The target is a DUF6984 domain-containing protein from Mesorhizobium, and the sequence shown may be just one domain of it. Its binding site spans strands and loops that mix aromatic side chains with acidic aspartates.

Target sequence: MAIVLPLETEVLNELRLELLKFLSDHSGLSVPAAVSFTKMDDGDMGSFEAVAVGHSLTTKARLISDFAYTDVDGMGVLVSAFSDGHVISAVDFWRYDFGPILSFPEAKDLEAR

The starting design is an 81-residue minibinder that meets this site with helices 1 and 2: SDRELVIKLALLIAEYGELENQMEFKSLVLEMMKAGYADEMRRIVARHGEKAEEEGSIKSEEDVKKVLDEIEEEFDAVLSQ

This is the structural model for those sequences.
């Protein structure tokens, strides 16, 4: 069961880190020791950038994987990872009605597409 | 309702489109919302959803690309007013 929102930023960033770890492991990529998260301006659909301290991207990030989960109201949400080949630098959320996500997924809530 | 038709179109794009098409759709919609045209966006997208439902017109990635091109043109007209 995904974790119901809203959450304090510190708690949300812990969940973002766990999601980043899952997506990175799935793609054979490592997670930098120090990462900061920036919310994307997407109407609270949940998308975020992951900025690795001391890591410079060498190429434009590309889609490397996608997953889906079902929000608490039954709405599907697509979760997509973007990477430069070294790290995941962005995780995109698309809730199909373009509304804000109501819950944040844990790894067990995600199914590969 | 317009919301239901928007969801129907989104599901068709998710089913028949490639992920780049899906991301393009999200980007187009977000541009309208950020510009303050959320109501116009919903009406335009719902009309395409209604047409697709009534005619069964989205059955391939090519169909998705055509619909997105039409939506982009209509959004551009609104954004340029």

All structures and binding effects here are computed, and it would take experiments to confirm them. Each mutant is compared with its parent, the best design up to that point.

## Mutant 1: K26G

What happens when the binder's Lys26, on helix 2, becomes glycine?

Result: Predicted binding is far weaker. Lys26 forms salt bridges with target Asp42 and Asp92, hydrogen-bonds to Ser47 and the Phe93 backbone, and lies against Met45, Trp94 and Phe98. Glycine offers no side chain and tends to loosen helices, which may be why no reliable binding arrangement emerges.

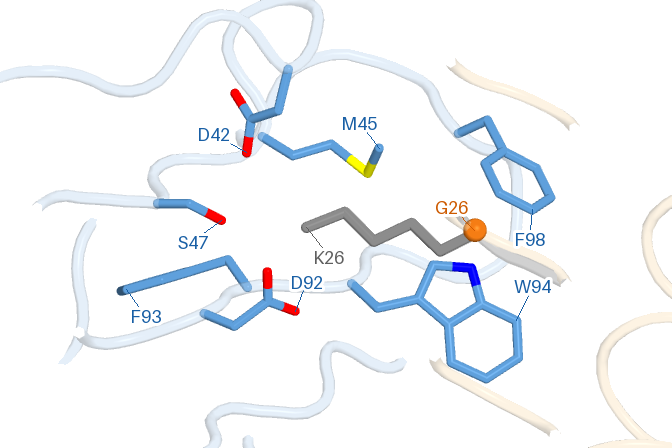
K26G is overlaid on the parent's pose, with the old residue gray, the new one orange, and target residues including Asp42 and Asp92 blue. Each close-up shows one of several predicted models, with close polar atoms joined by dashes; only those that persist from model to model count as bonds in the text.

## Mutant 2: F25A+L30Y

How does helix 2 respond to alanine at 25 and tyrosine at 30?

Result: The mutant comes out far behind in the prediction and cannot be placed with confidence. In the parent, Phe25 touches target Trp94 and Phe98, while Leu30 meets target Asp42 and Met45. Lost aromatic packing, added bulk or both could be responsible.

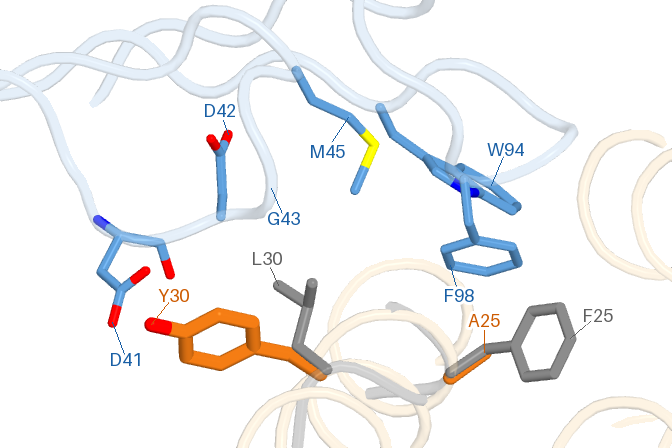
F25A+L30Y is overlaid on the parent's pose near target Asp42, Met45, Trp94 and Phe98.

## Mutant 3: L19D+M23R

What if two hydrophobic residues on helix 2 become charged?

Result: Predicted affinity is about the same, and the parent stays. Asp19 still touches target Leu63, and Arg23 still touches target Phe82. These retained contacts may explain the tolerance, although Asp19 sits near the like charge of target Asp66 and binder Ala14 loses its backbone hydrogen bond to target Arg113.

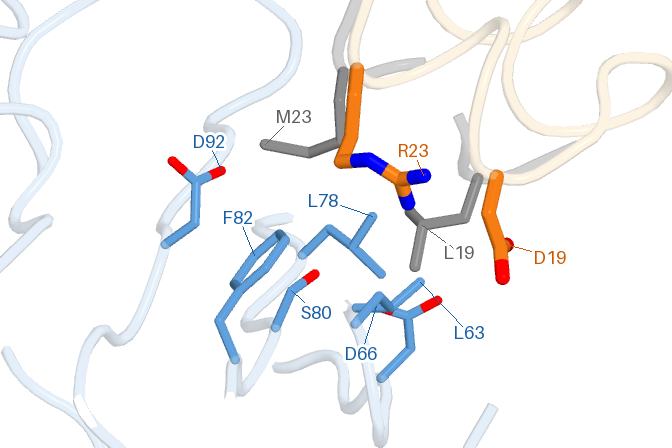
L19D+M23R is shown with target Leu63, Asp66 and Phe82.

## Mutant 4: L19R

What does a positive charge do at binder position 19?

Result: Predicted binding hardly changes, so leucine remains. Arginine keeps leucine's contacts with target Leu63 and Asp66 and adds salt bridges to Asp66 and Asp92. Losses elsewhere, including the bond from binder Ala14 to target Arg113, may cancel the gain.

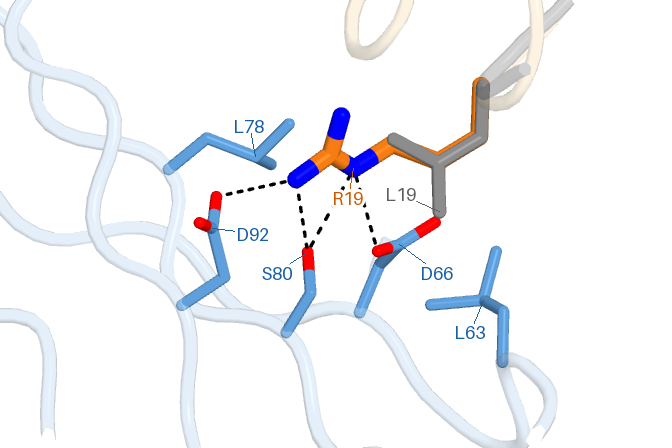
L19R appears beside target Leu63, Asp66 and Asp92.

## Mutant 5: I7V

Does it matter if Ile7, on helix 1, is one carbon shorter?

Result: Predicted binding is stronger, and this mutant becomes the parent. Valine touches target Met75 and Asp97 just as isoleucine does, while binder Lys26 loses its salt bridge to target Asp42. The smaller side chain may fit more easily, but the contacts do not explain the gain.

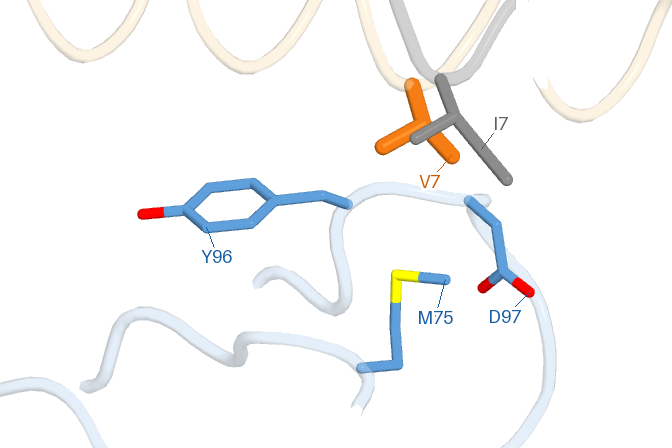
I7V is shown with target Met75, Tyr96 and Asp97.

## Mutant 6: R3Y+V29H

What follows from placing tyrosine at 3 on helix 1 and histidine at 29 on helix 2?

Result: Predicted affinity is much lower. Tyr3 touches target Met75, Tyr96 and Asp97 but cannot reproduce arginine's salt bridge to Asp97. His29, like valine, meets target Phe98. The binder shifts, and its Val7 leaves target Met75 and Asp97. Either replacement could be the cause.

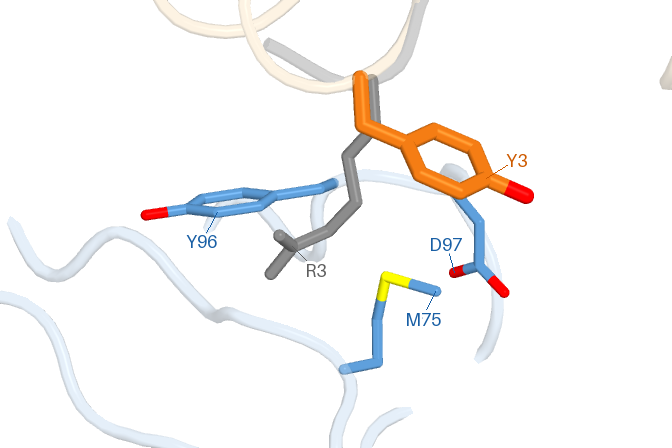
R3Y is shown near target Met75, Tyr96 and Asp97, with the parent overlaid on the new pose.

## Mutant 7: L19V

How does valine compare with leucine at binder position 19?

Result: L19V is predicted to weaken binding. Residue 19 trades target Leu63 for Phe82 and a backbone hydrogen bond with Ala61. The binder moves, and its Arg3 loses the salt bridge to target Asp97, so the new contacts may come at the expense of helix 1.

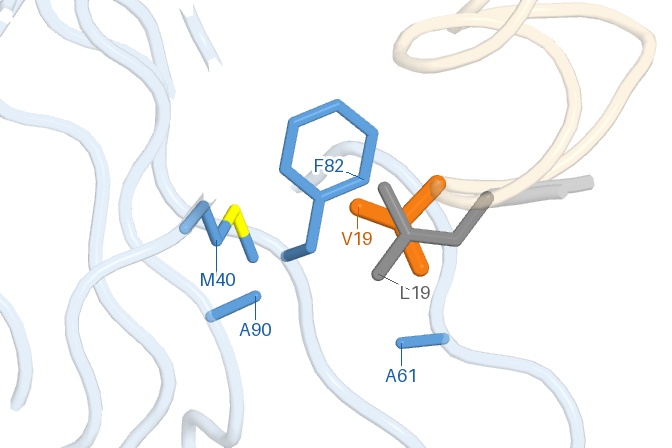
L19V is shown near target Ala61 and Phe82, with the parent overlaid on the new pose.

## Mutant 8: R3H

What if the binder's Arg3 becomes histidine?

Result: The two come out about level in the prediction, and arginine stays. A hydrogen bond replaces the salt bridge to target Asp97, and the like-charge approach to target Arg95 disappears. Binder Lys26 also regains its bridge to target Asp42, so gains and losses plausibly balance.

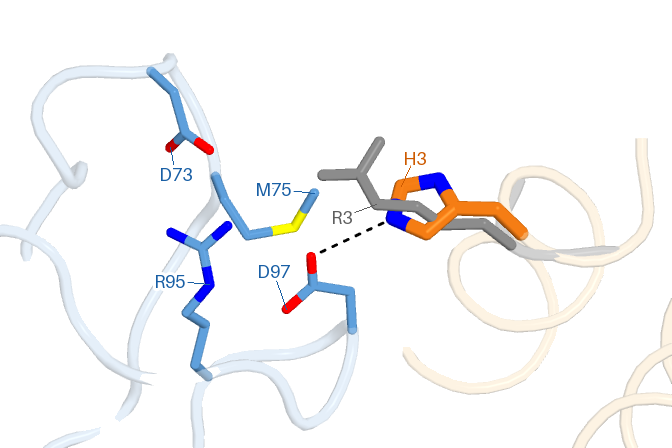
R3H appears with target Asp73, Arg95 and Asp97.

## Mutant 9: R3K

And how does lysine fare at the same position?

Result: Predicted affinity is lower. Lysine keeps the salt bridge to target Asp97 and avoids Arg95, so the contacts offer no clear reason. Since the mostly neutral histidine is tolerated, charge alone does not seem to decide what suits this position.

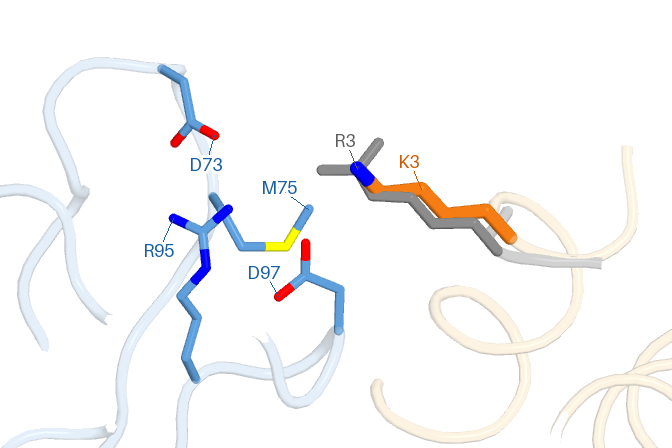
R3K appears with target Asp73, Arg95 and Asp97.

## Mutant 10: A14T

What is the effect of enlarging Ala14, on helix 1, to threonine?

Result: Predicted binding is much weaker. Alanine rests against target Trp94 and Tyr96, with its backbone bonded to Arg113. Threonine instead meets target Leu63 and Phe82 as the binder moves, suggesting that a branched side chain lacks room beside the two rings.

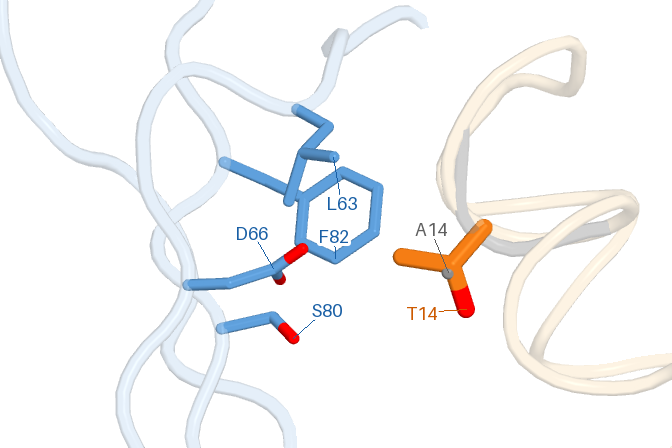
A14T is shown near target Leu63 and Phe82, with the parent overlaid on the new pose.

## Mutant 11: V29W

What does tryptophan do in place of Val29 on helix 2?

Result: It comes out far behind in the prediction. Both residues touch target Phe98, and binder Lys26 even recovers its bridge to target Asp42. The large ring may be hard to accommodate, though the contacts show no clear penalty.

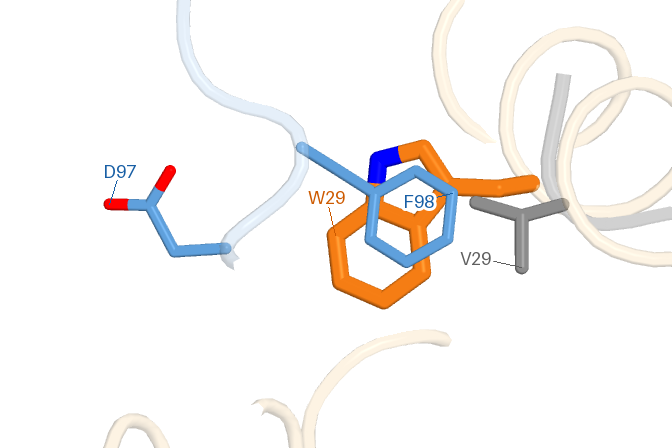
V29W is shown beside target Asp97 and Phe98.

## Mutant 12: L30P

What happens with proline at position 30 of helix 2?

Result: Predicted affinity is far lower. Proline keeps leucine's contact with target Asp42 and adds Gly43, but the binder shifts and its Arg3 loses the bridge to target Asp97. Proline cannot donate a helical hydrogen bond, so backbone distortion is a likely cause.

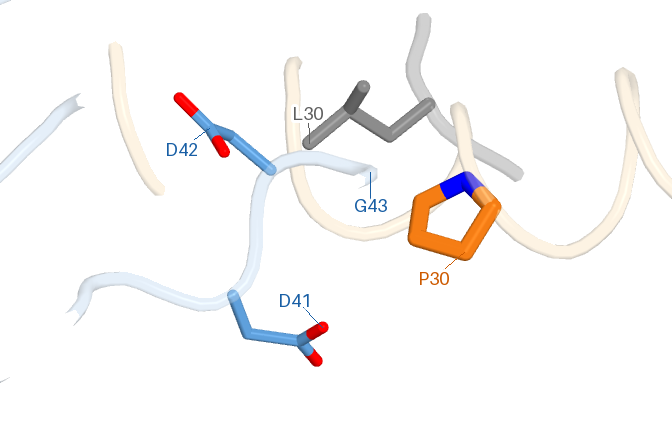
L30P is shown near target Asp41, Asp42 and Gly43, with the parent overlaid on the new pose.

## Mutant 13: V29A

How does the binder respond when its Val29 shrinks to alanine?

Result: Predicted binding is essentially unchanged, and valine is kept. Alanine still reaches target Phe98, and binder Met33 and Met41 now touch that ring too, perhaps compensating for the lost bulk. Compared with tryptophan, this suggests that position 29 tolerates shrinking better than growing.

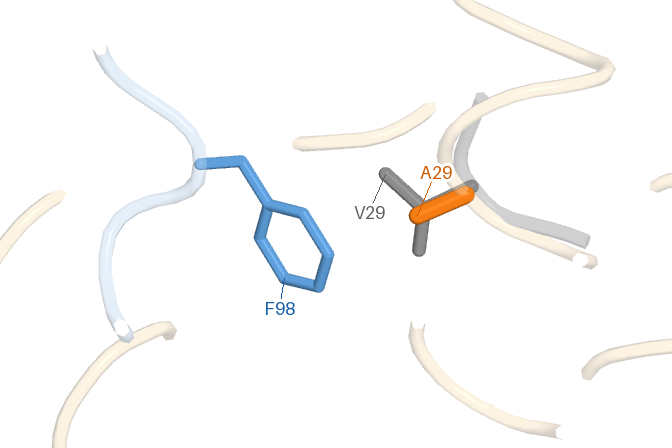
V29A is shown beside target Phe98.

## Mutant 14: A10S

What comes of adding a hydroxyl to Ala10 on helix 1?

Result: A10S is predicted to strengthen binding and joins I7V in the parent. Serine keeps alanine's contacts with target Trp94 and Tyr96 and adds a hydrogen bond to the Tyr96 backbone. That bond, gained with little extra bulk, probably outweighs the lost contact between binder Met23 and target Phe82.

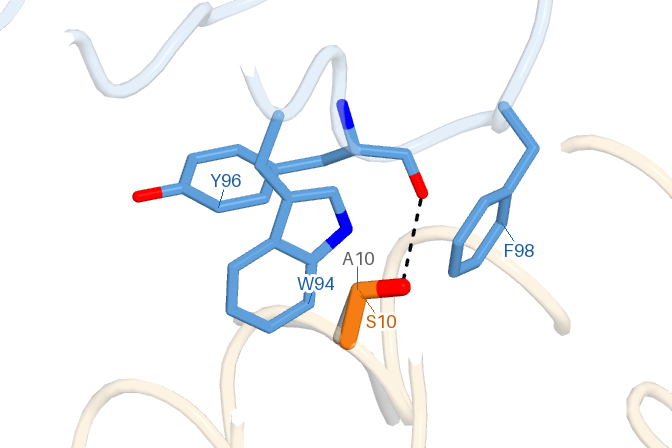
A10S appears with target Trp94, Tyr96 and Phe98.

## Mutant 15: L19V

How does valine at 19 behave now that the parent carries Ser10?

Result: Predicted binding is far weaker. Residue 19 again leaves target Leu63 for Ala61 and Phe82, and the binder shifts. Its Arg3 loses salt bridges to target Asp73 and Asp97, which may account for the drop.

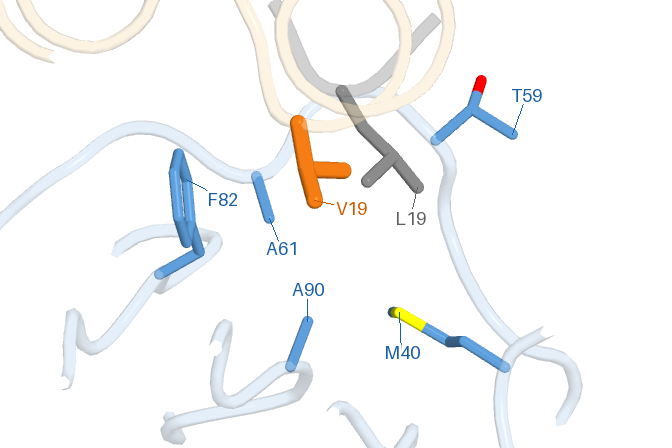
L19V is shown near target Ala61 and Phe82, with the Ser10 parent overlaid on the new pose.

## Mutant 16: K26L

What if hydrophobic leucine takes the place of the binder's Lys26?

Result: Predicted affinity is much lower. Leucine touches target Trp94 but gives up Phe98 and the Asp92 salt bridge. The binder moves, and its Lys34 loses a hydrogen bond to the backbone of target Asp41. Together with K26G, this suggests that lysine's reach and charge matter here.

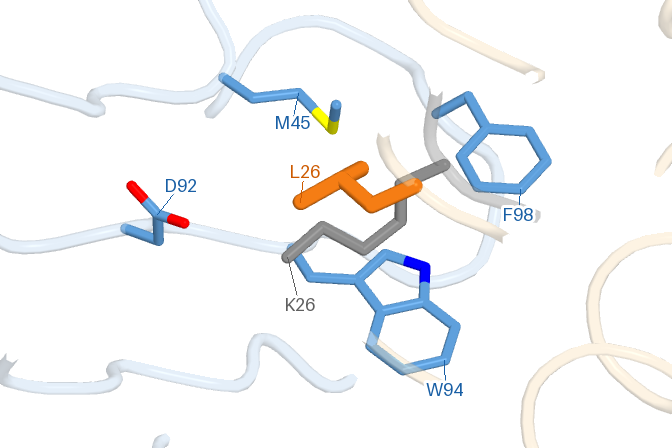
K26L is shown with target Met45, Asp92, Trp94 and Phe98.

## Mutant 17: L19V+E24R

What happens when valine at 19 is paired with a charge reversal at 24, also on helix 2?

Result: The pair comes out ahead in the prediction and is kept. Val19 retains leucine's contact with target Leu63 and adds Phe82. Neither glutamate nor arginine at 24 consistently touches the target. Because L19V alone falls far behind this same parent, Arg24 appears to change how valine is accommodated. The contacts do not show how, and E24R is untested alone.

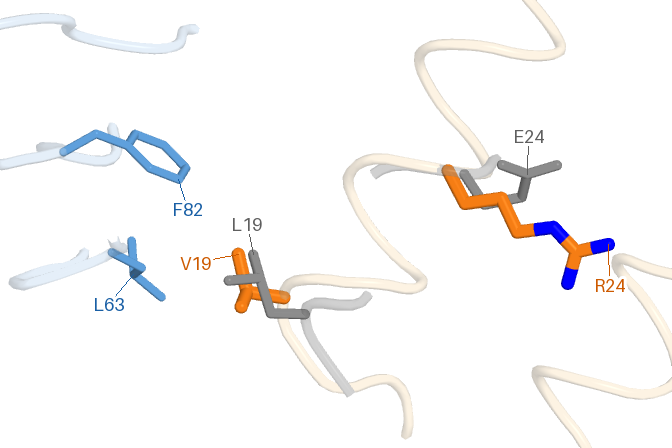
L19V+E24R is shown with target Leu63 and Phe82.

## The resulting design

The best design carries I7V+A10S+L19V+E24R. Its interface is modelled with confidence, and its predicted binding is far stronger than the starting design's.

Final sequence: SDRELVVKLSLLIAEYGEVENQMRFKSLVLEMMKAGYADEMRRIVARHGEKAEEEGSIKSEEDVKKVLDEIEEEFDAVLSQ

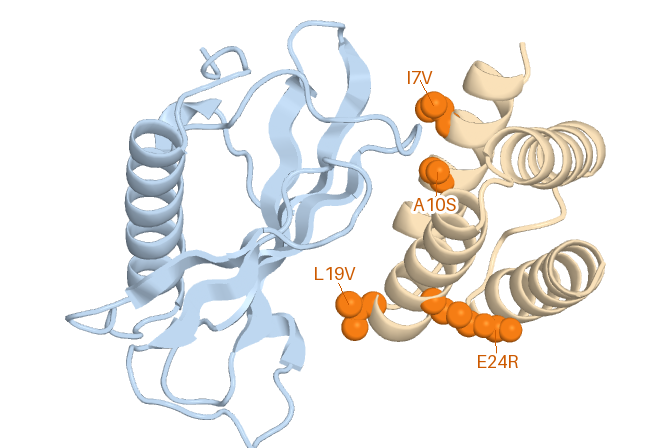
The final complex shows the target in pale blue and the binder in pale orange, with side chains that differ from the start as orange spheres.

## What this target wants

The predictions favor a binder that covers target Trp94, Tyr96 and Phe98 and pairs positive charges with the surrounding aspartates. On helix 1, that means small residues against the rings, Ser10 and Ala14, with a compact Val7 beside target Met75. Binder Arg3 reaches target Asp73 and Asp97, though histidine does about as well.

On helix 2, the predictions favor Lys26 between target Asp42 and Asp92, alongside Phe25, Leu30 and a small residue at 29. Positions 19 and 23 tolerate the charges tried, while Val19 is favored only together with Arg24. The predictions argue against losing Lys26, using lysine at 3, adding bulk at 14 or 29, or placing proline at 30. New contacts deserve caution when they displace the binder, since every mutant that shifts its position has weaker predicted binding.